# Designing a minibinder against an AAA+ ATPase domain-containing protein

The target is an AAA+ ATPase domain-containing protein from the TACK group.

Target sequence: MGRRVLIVGDVGSGKTKLTARLLEEAVDLGYADEITVIDMAPETINAEGVKIGGLLSEATDSVNLVRYWRPAEVKAPRTTAKTPEQLLEYVQFNKRVIEPLLDRFLREPTPILIINDLSIYLQAGNPRKVVLVMEKCWTFIANCYKGRRLSEDLGTGVSRVEREATEFVERLVDVVIRL

Starting binder: MTEEEIYLVVLKAVKEQGKGKIISYAKLIALASRLFYGAGLADKGLTKEESEQQIEKIVAKALKKHILSPPNS

Folding the sequences together gives this model.
């Protein structure tokens, strides 16, 4: 059995880039047929010279060699919501479009699961669903936002929920890679 | 020092940090970078960007090797 790994860091720390390099290394080792990627990231937003979000497919072509799933649309709640009510609607929208992909993985698991931007789901999703997918694979790799640059939530408490869920996942993994 | 030897040193560091669960990516990059430049590998006509990419690849290779190995129970 491989390891359960969580990569944590602030916006711009290179979480997606490291995840891409780990995917590429796994493919180079011959594991392409044993990998699922769930890409939970919103489209890249360029805010004041800093890229926020970003699909794993934008960081590596190796997503084309593996089973790659992403929702048709993912909101970026803290950067695009104009009201607290809209922010809450956006995190619920993300949960609704992401959770079916987690459920699909539970039905059709692969030995290796790689998740880009798990924090998007953890803003409103069920952390126990993450436990279930970890139990279905030998190697689990996910990245999560943990930092200050994208923490404003218009007073909704979403950032606290995200942090607490991330820390819950940190307690369950074997390795935390801090960027 | 060869790139393979640098990889093995970095892999040992990954294993040592992994005993405590938390791995600092910055420390691994710093280690690989010191060994890479100290071995003169950048003097083979690499740009700064190319050297950084090779250093990142060495670290990613070591991390992936550790991640795919069975954890101690």
């Amino acid at each position: 059995m491989g390891r359960r790994v969580l990569i944590v860091g602030d916006v711009g720390s290179g979480k997606t880039k490291l995840t891409a390099r780990l995917l590429e290394e796994a493919v180079d080792l011959g594991y392409a047929d044993e990998i699922t990627v769930i890409d939970m990231a919103p489209e890249t937003i360029n805010a004041e010279g800093v890229k926020i979000g970003g699909l794993l497919s934008e960081a590596t072509d190796s997503v084309n060699l593996v089973r790659y799933w992403r929702p048709a649309e993912v909101k970026a709640p803290r950067t695009t919501a104009k009201t607290p009510e809209q922010l809450l609607e956006y995190v619920q929208f993300n949960k609704r479009v992401i959770e079916p992909l987690l459920d699909r993985f539970l039905r059709e698991p692969t030995p290796i699961l790689i998740i880009n931007d798990l924090s998007i789901y953890l803003q409103a999703g069920n952390p126990r669903k993450v436990v279930l997918v970890m139990e279905k694979c030998w190697t689990f790799i996910a990245n999560c936002y943990k930092g200050r640059r994208l923490s404003e939530d218009l007073g909704t408490g979403v950032s606290r929920v995200e942090r607490e869920a991330t820390e819950f996942v940190e307690r369950l993994v074997d390795v935390v890679i801090r960027l | 020092m060869t790139e393979e030897e640098i990889y093995l040193v970095v892999l040992k560091a990954v294993k040592e940090q992994g005993k405590g669960k938390i791995i600092s990516y910055a420390k691994l990059i710093a280690l690989a970078s010191r060994l890479f430049y100290g071995a003169g590998l950048a003097d083979k006509g690499l740009t700064k960007e190319e050297s950084e990419q090779q250093i990142e690849k060495i670290v990613a290779k070591a991390l992936k090797k550790h991640i795919l190995s069975p954890p101690n129970s």

All structures and effects described here come from computational prediction, and real binding may differ.

## 1. G38A + H66F

This candidate is predicted to be beneficial and becomes the running best. In the binder's third helix, Phe66 keeps the histidine's contact and backbone hydrogen bond with target Arg3, and also reaches target Val175, a natural partner for a nonpolar ring. Position 38 has no lasting target contact either way, but alanine could stabilize the second helix, so either replacement may contribute.

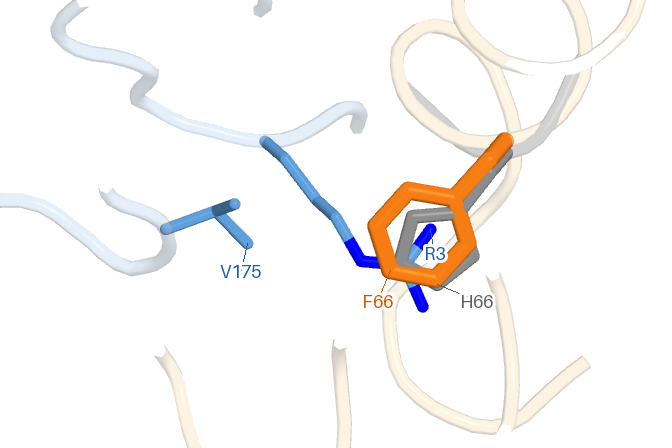
H66F beside target Arg3 and Val175, with the old side chain gray, the new one orange and target residues blue. Only one of the repeated predictions is pictured each time, with dashes for its possible hydrogen bonds; the text counts only contacts that most of the models share.

## 2. I23R + E56M

The pair is predicted to be strongly deleterious and is dropped. Binder Ile23 sits on a strand paired with the target's, its side chain against target Val175 and Ile177. Arginine keeps the backbone hydrogen bonds but loses Ile177, and its charge probably suits this greasy patch poorly. Meanwhile, Met56 still touches target Lys17 but cannot form the glutamate's salt bridge.

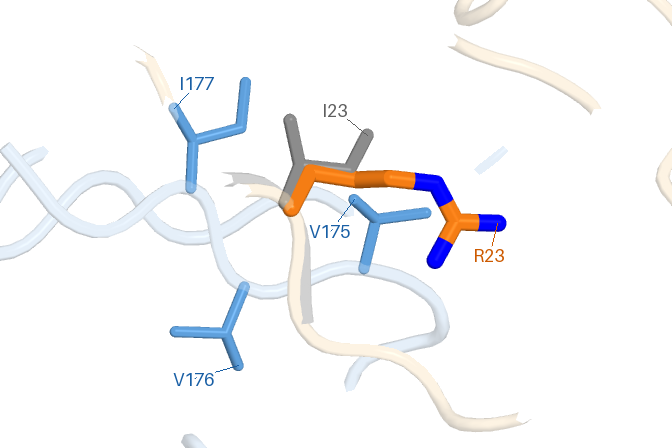
I23R with target Val175, Val176 and Ile177.

## 3. K21Y + I67T

A deleterious effect is predicted, leaving the running best in place. In the loop before the binder's strand, Tyr21 adds contacts with target Val175 and Val176 but loses the lysine's hydrogen bonds to the backbone of Arg171 and Val173. In the third helix, the smaller, more polar Thr67 retains target Val5 while giving up Leu22 and Ile141. Either loss could explain the result.

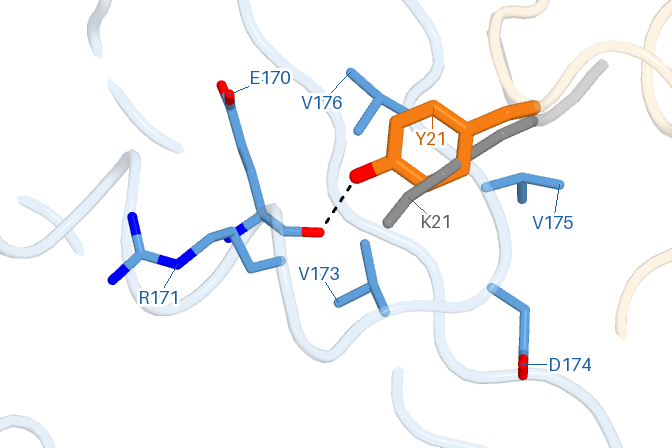
K21Y with target Glu170, Arg171 and Val173 through Val176.

## 4. Q54R

This replacement is predicted to be neutral and is not kept. Neither side chain makes steady contact with the target from this part of the third helix. Nearby binder Lys57 gains a salt bridge to target Glu25, without evident benefit.

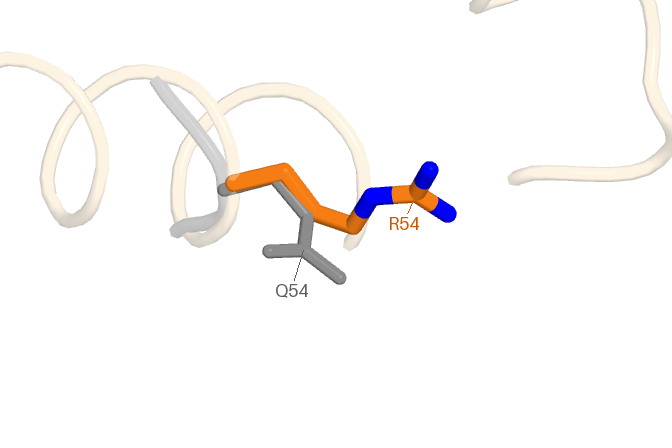
Q54R, with no target residue close enough to show.

## 5. S24A + F66L

The predicted effect is neutral, so the running best stands. Binder strand position 24 only grazes target Arg178 as serine or alanine. Leu66 stays against target Arg3 but loses the backbone hydrogen bond and the Val175 contact, suggesting that neither is essential and that a smaller hydrophobic residue can serve.

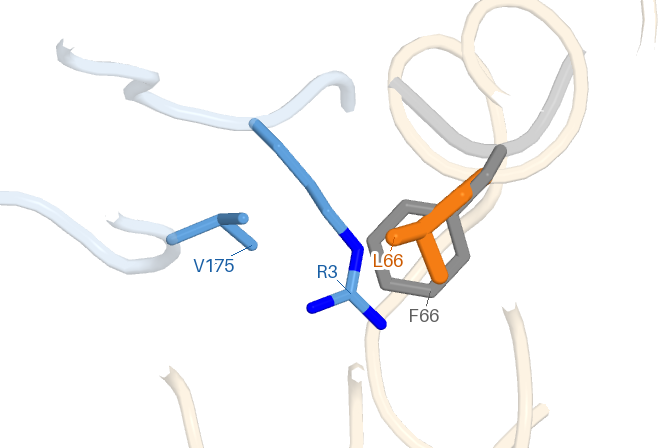
F66L with target Arg3 and Val175.

## 6. L63Q

On its own, this replacement is predicted to be strongly deleterious, and it is discarded. From the binder's third helix, Leu63 nestles against target Leu18 and Ile177, whereas glutamine scarcely reaches them. The binder's Tyr25 also loses target Leu18, and its Glu56 loses the Lys17 salt bridge. A polar amide is probably a poor fit among these hydrocarbon side chains, unsettling the surrounding interface.

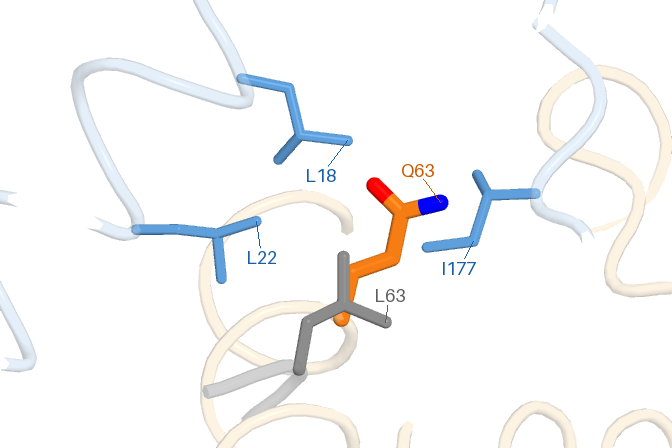
L63Q with target Leu18, Leu22 and Ile177.

## 7. L31Q + P71K

Together these are predicted to be beneficial, and both enter the running best. In the binder's tail, Pro71 touched target Arg3 and hydrogen-bonded to it through the backbone. Lys71 trades that bond for one to target Met1, touches Met1 through Arg3, and forms a salt bridge with Asp174. The charge pairing is a plausible source of the gain, although Gln31, which makes no steady target contact from the second helix, could help indirectly.

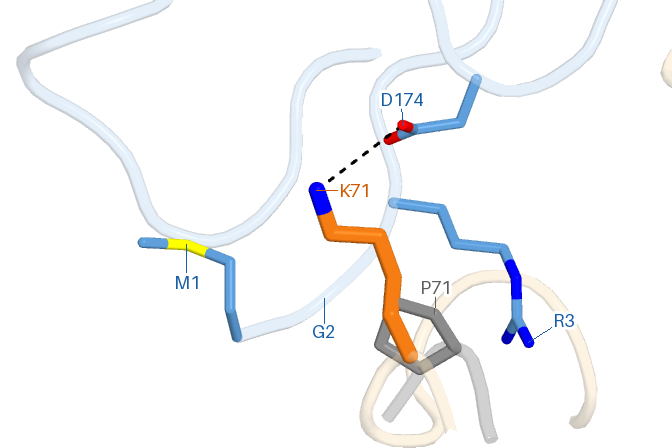
P71K with target Met1, Gly2, Arg3 and Asp174.

## 8. I23N + A26P

This candidate is set aside, as it is predicted to be strongly deleterious. Binder Asn23 preserves the strand pairing and the contact with target Ile177 but loses Val175. As with arginine, a polar side chain seems ill suited here. Binder Pro26 gains contact with target Leu179, yet it also restricts the backbone of the second helix and may share the blame.

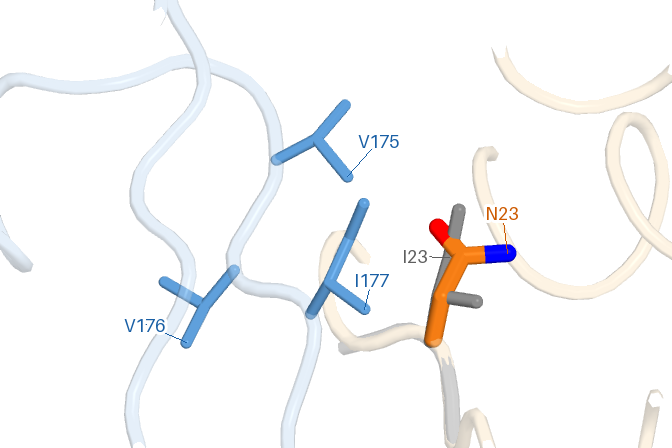
I23N with target Val175, Val176 and Ile177.

## 9. S69W

Tryptophan here is predicted to be deleterious and is not carried forward. In the binder's tail, Ser69 hydrogen-bonds to target Arg3 through the backbone. Trp69 instead lies against target Ala26, Leu29, Tyr31, Ile112, Thr139 and Ile141. Along the way, binder Ile67 loses its own backbone bond to Arg3, and binder Leu68 leaves Tyr31. The bulky ring apparently wins its contacts by displacing useful ones.

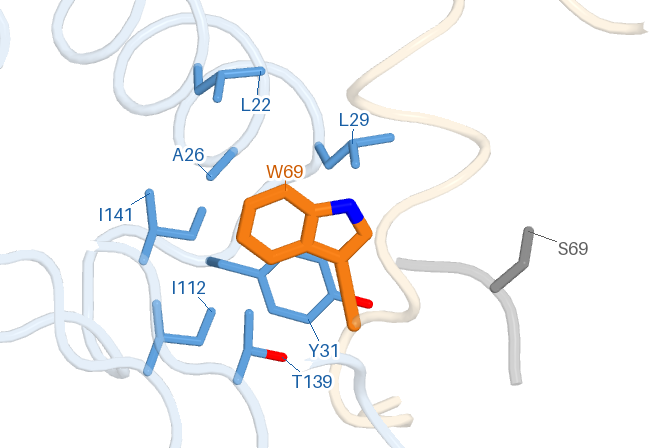
S69W, with the old binder overlaid on the new pose, beside target Leu22, Ala26, Leu29, Tyr31, Ile112, Thr139 and Ile141.

## 10. E56D + P70M

The combination is predicted to be deleterious, and the running best is unchanged. Binder Asp56 keeps the salt bridge to target Lys17, and tail position 70 merely brushes target Met1 and Arg3 before and after. The contacts do not explain the decline. Aspartate's weaker helix preference, or a floppier tail without proline, might.

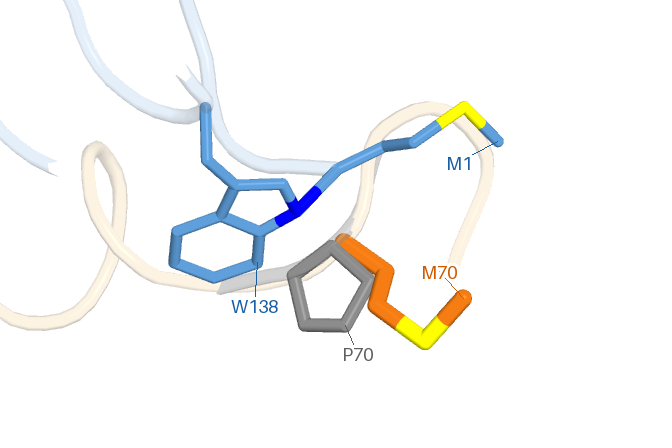
P70M with target Met1 and Trp138.

## 11. I23F + Y25Q

A strongly deleterious effect is predicted, and neither replacement is kept. Binder Ile23 had covered target Val175 and Ile177, while binder Tyr25, in the second helix, rested on target Leu18 and Leu179. The new candidate cannot be placed reliably, so its contacts are unknown. Phenylalanine may be too bulky, or glutamine too polar to stand in for the ring.

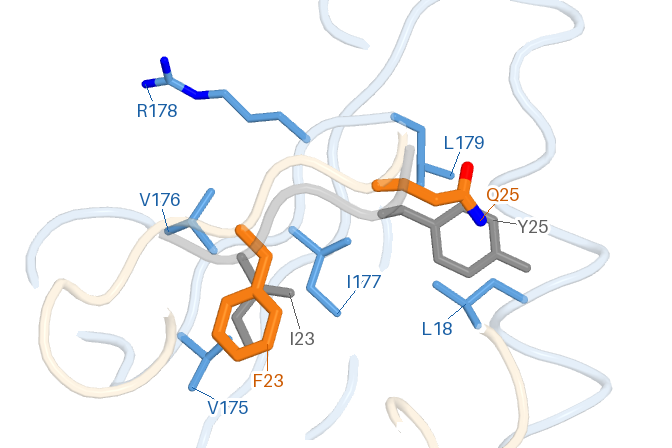
I23F + Y25Q with target Leu18 and Val175 through Leu179.

## 12. A26Y

This one is predicted to be neutral and is left behind. Binder position 26 only skims target Arg178 as alanine or tyrosine, so the extra bulk seems to find nothing to grip.

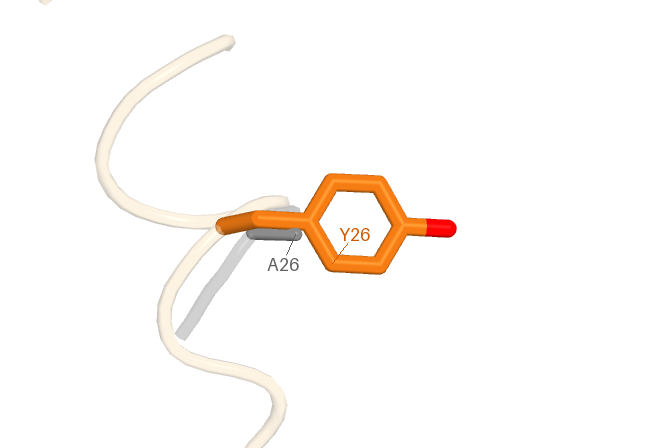
A26Y, with no target residue near enough to draw.

## 13. K61R + F66N

The running best stays, because this pair is predicted to be strongly deleterious. In the third helix, binder Arg61 preserves the lysine's charge and its contact with target Glu25. Binder Asn66, however, loses target Val175 and nearly all contact with Arg3, and the tail sheds backbone bonds from Ser69 and Lys71. Since leucine was tolerated without Val175, losing the hold on Arg3 is the likelier cause, though K61R is not tested separately.

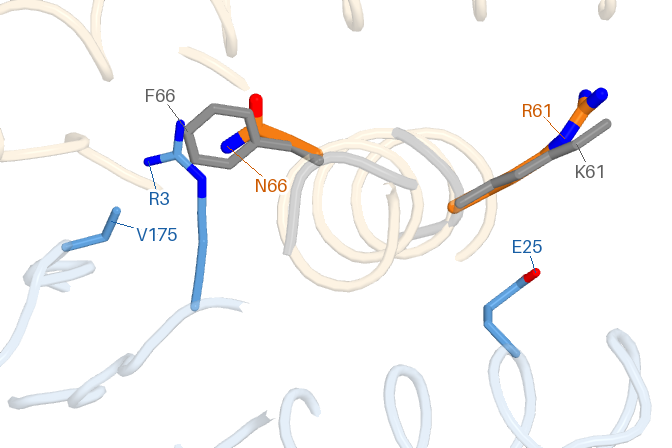
K61R + F66N with target Arg3, Glu25 and Val175.

## 14. K64I

Isoleucine is predicted to be beneficial and joins the running best. From the third helix, binder Ile64 meets the same target residues as the lysine: Leu22, Glu25 and Ala26. A compact hydrophobic side chain probably suits the leucine and alanine better. Around it, binder Leu63 gains target Leu22, and binder Lys57 forms salt bridges with target Glu25 and Asp28, which may also help.

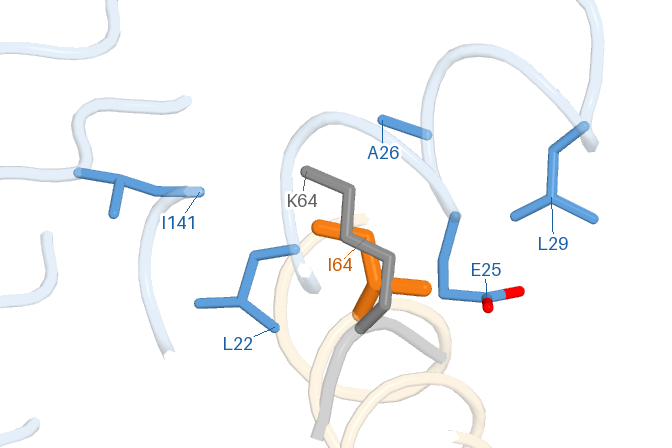
K64I with target Leu22, Glu25, Ala26, Leu29 and Ile141.

## 15. A60V

Valine is predicted to be neutral and is not adopted. Also in the third helix, binder Ala60 touches target Arg21, and Val60 extends this to Leu22 and Glu25. However, binder Leu63 loses Leu22 and binder Lys57 loses the Asp28 salt bridge, so gains and losses may cancel.

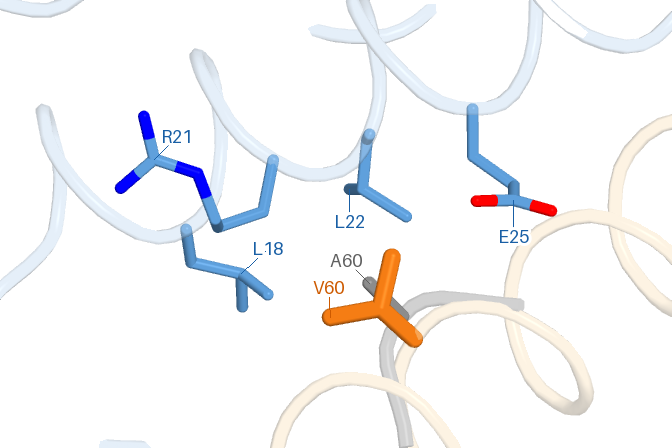
A60V with target Leu18, Arg21, Leu22 and Glu25.

## The overall best design

Candidate 14 is the overall best, carrying G38A + H66F + L31Q + P71K + K64I. It is predicted to be far better than the start, with a confidently modelled interface.

Final binder: MTEEEIYLVVLKAVKEQGKGKIISYAKLIAQASRLFYAAGLADKGLTKEESEQQIEKIVAKALIKFILSPKNS

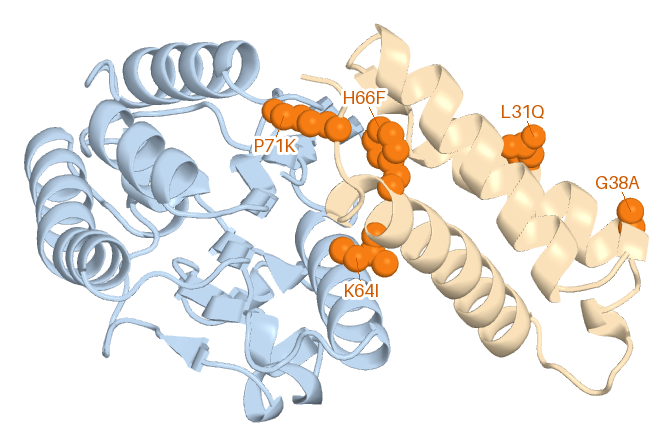
The final complex, with the target pale blue, the binder pale orange and side chains that differ from the start as orange spheres.

## What this target wants from a binder

The predictions favor backbone pairing with target Val176 and Arg178, backed by hydrophobic side chains. On the binder, that means Ile23 against Val175 and Ile177, Tyr25 against Leu18 and Leu179, Leu63 and Ile64 around Leu22, and Ile67 against Val5 and Ile141. Phenylalanine or leucine at binder position 66 covers target Arg3. The single replacements at 63 and 64 give the clearest evidence, while the other positions were changed only in pairs.

Around this core, the favored design uses binder Lys21 to hydrogen-bond to the target's backbone, and pairs binder Glu56, Lys57 and Lys71 with target Lys17, Glu25/Asp28 and Asp174, respectively.

The predictions argue against polar side chains in the hydrophobic core, small polar ones at 66, and a bulky ring at 69 that disturbs the backbone bonds to target Arg3. Enlarging binder positions 26, 54 or 60 brings no expected gain.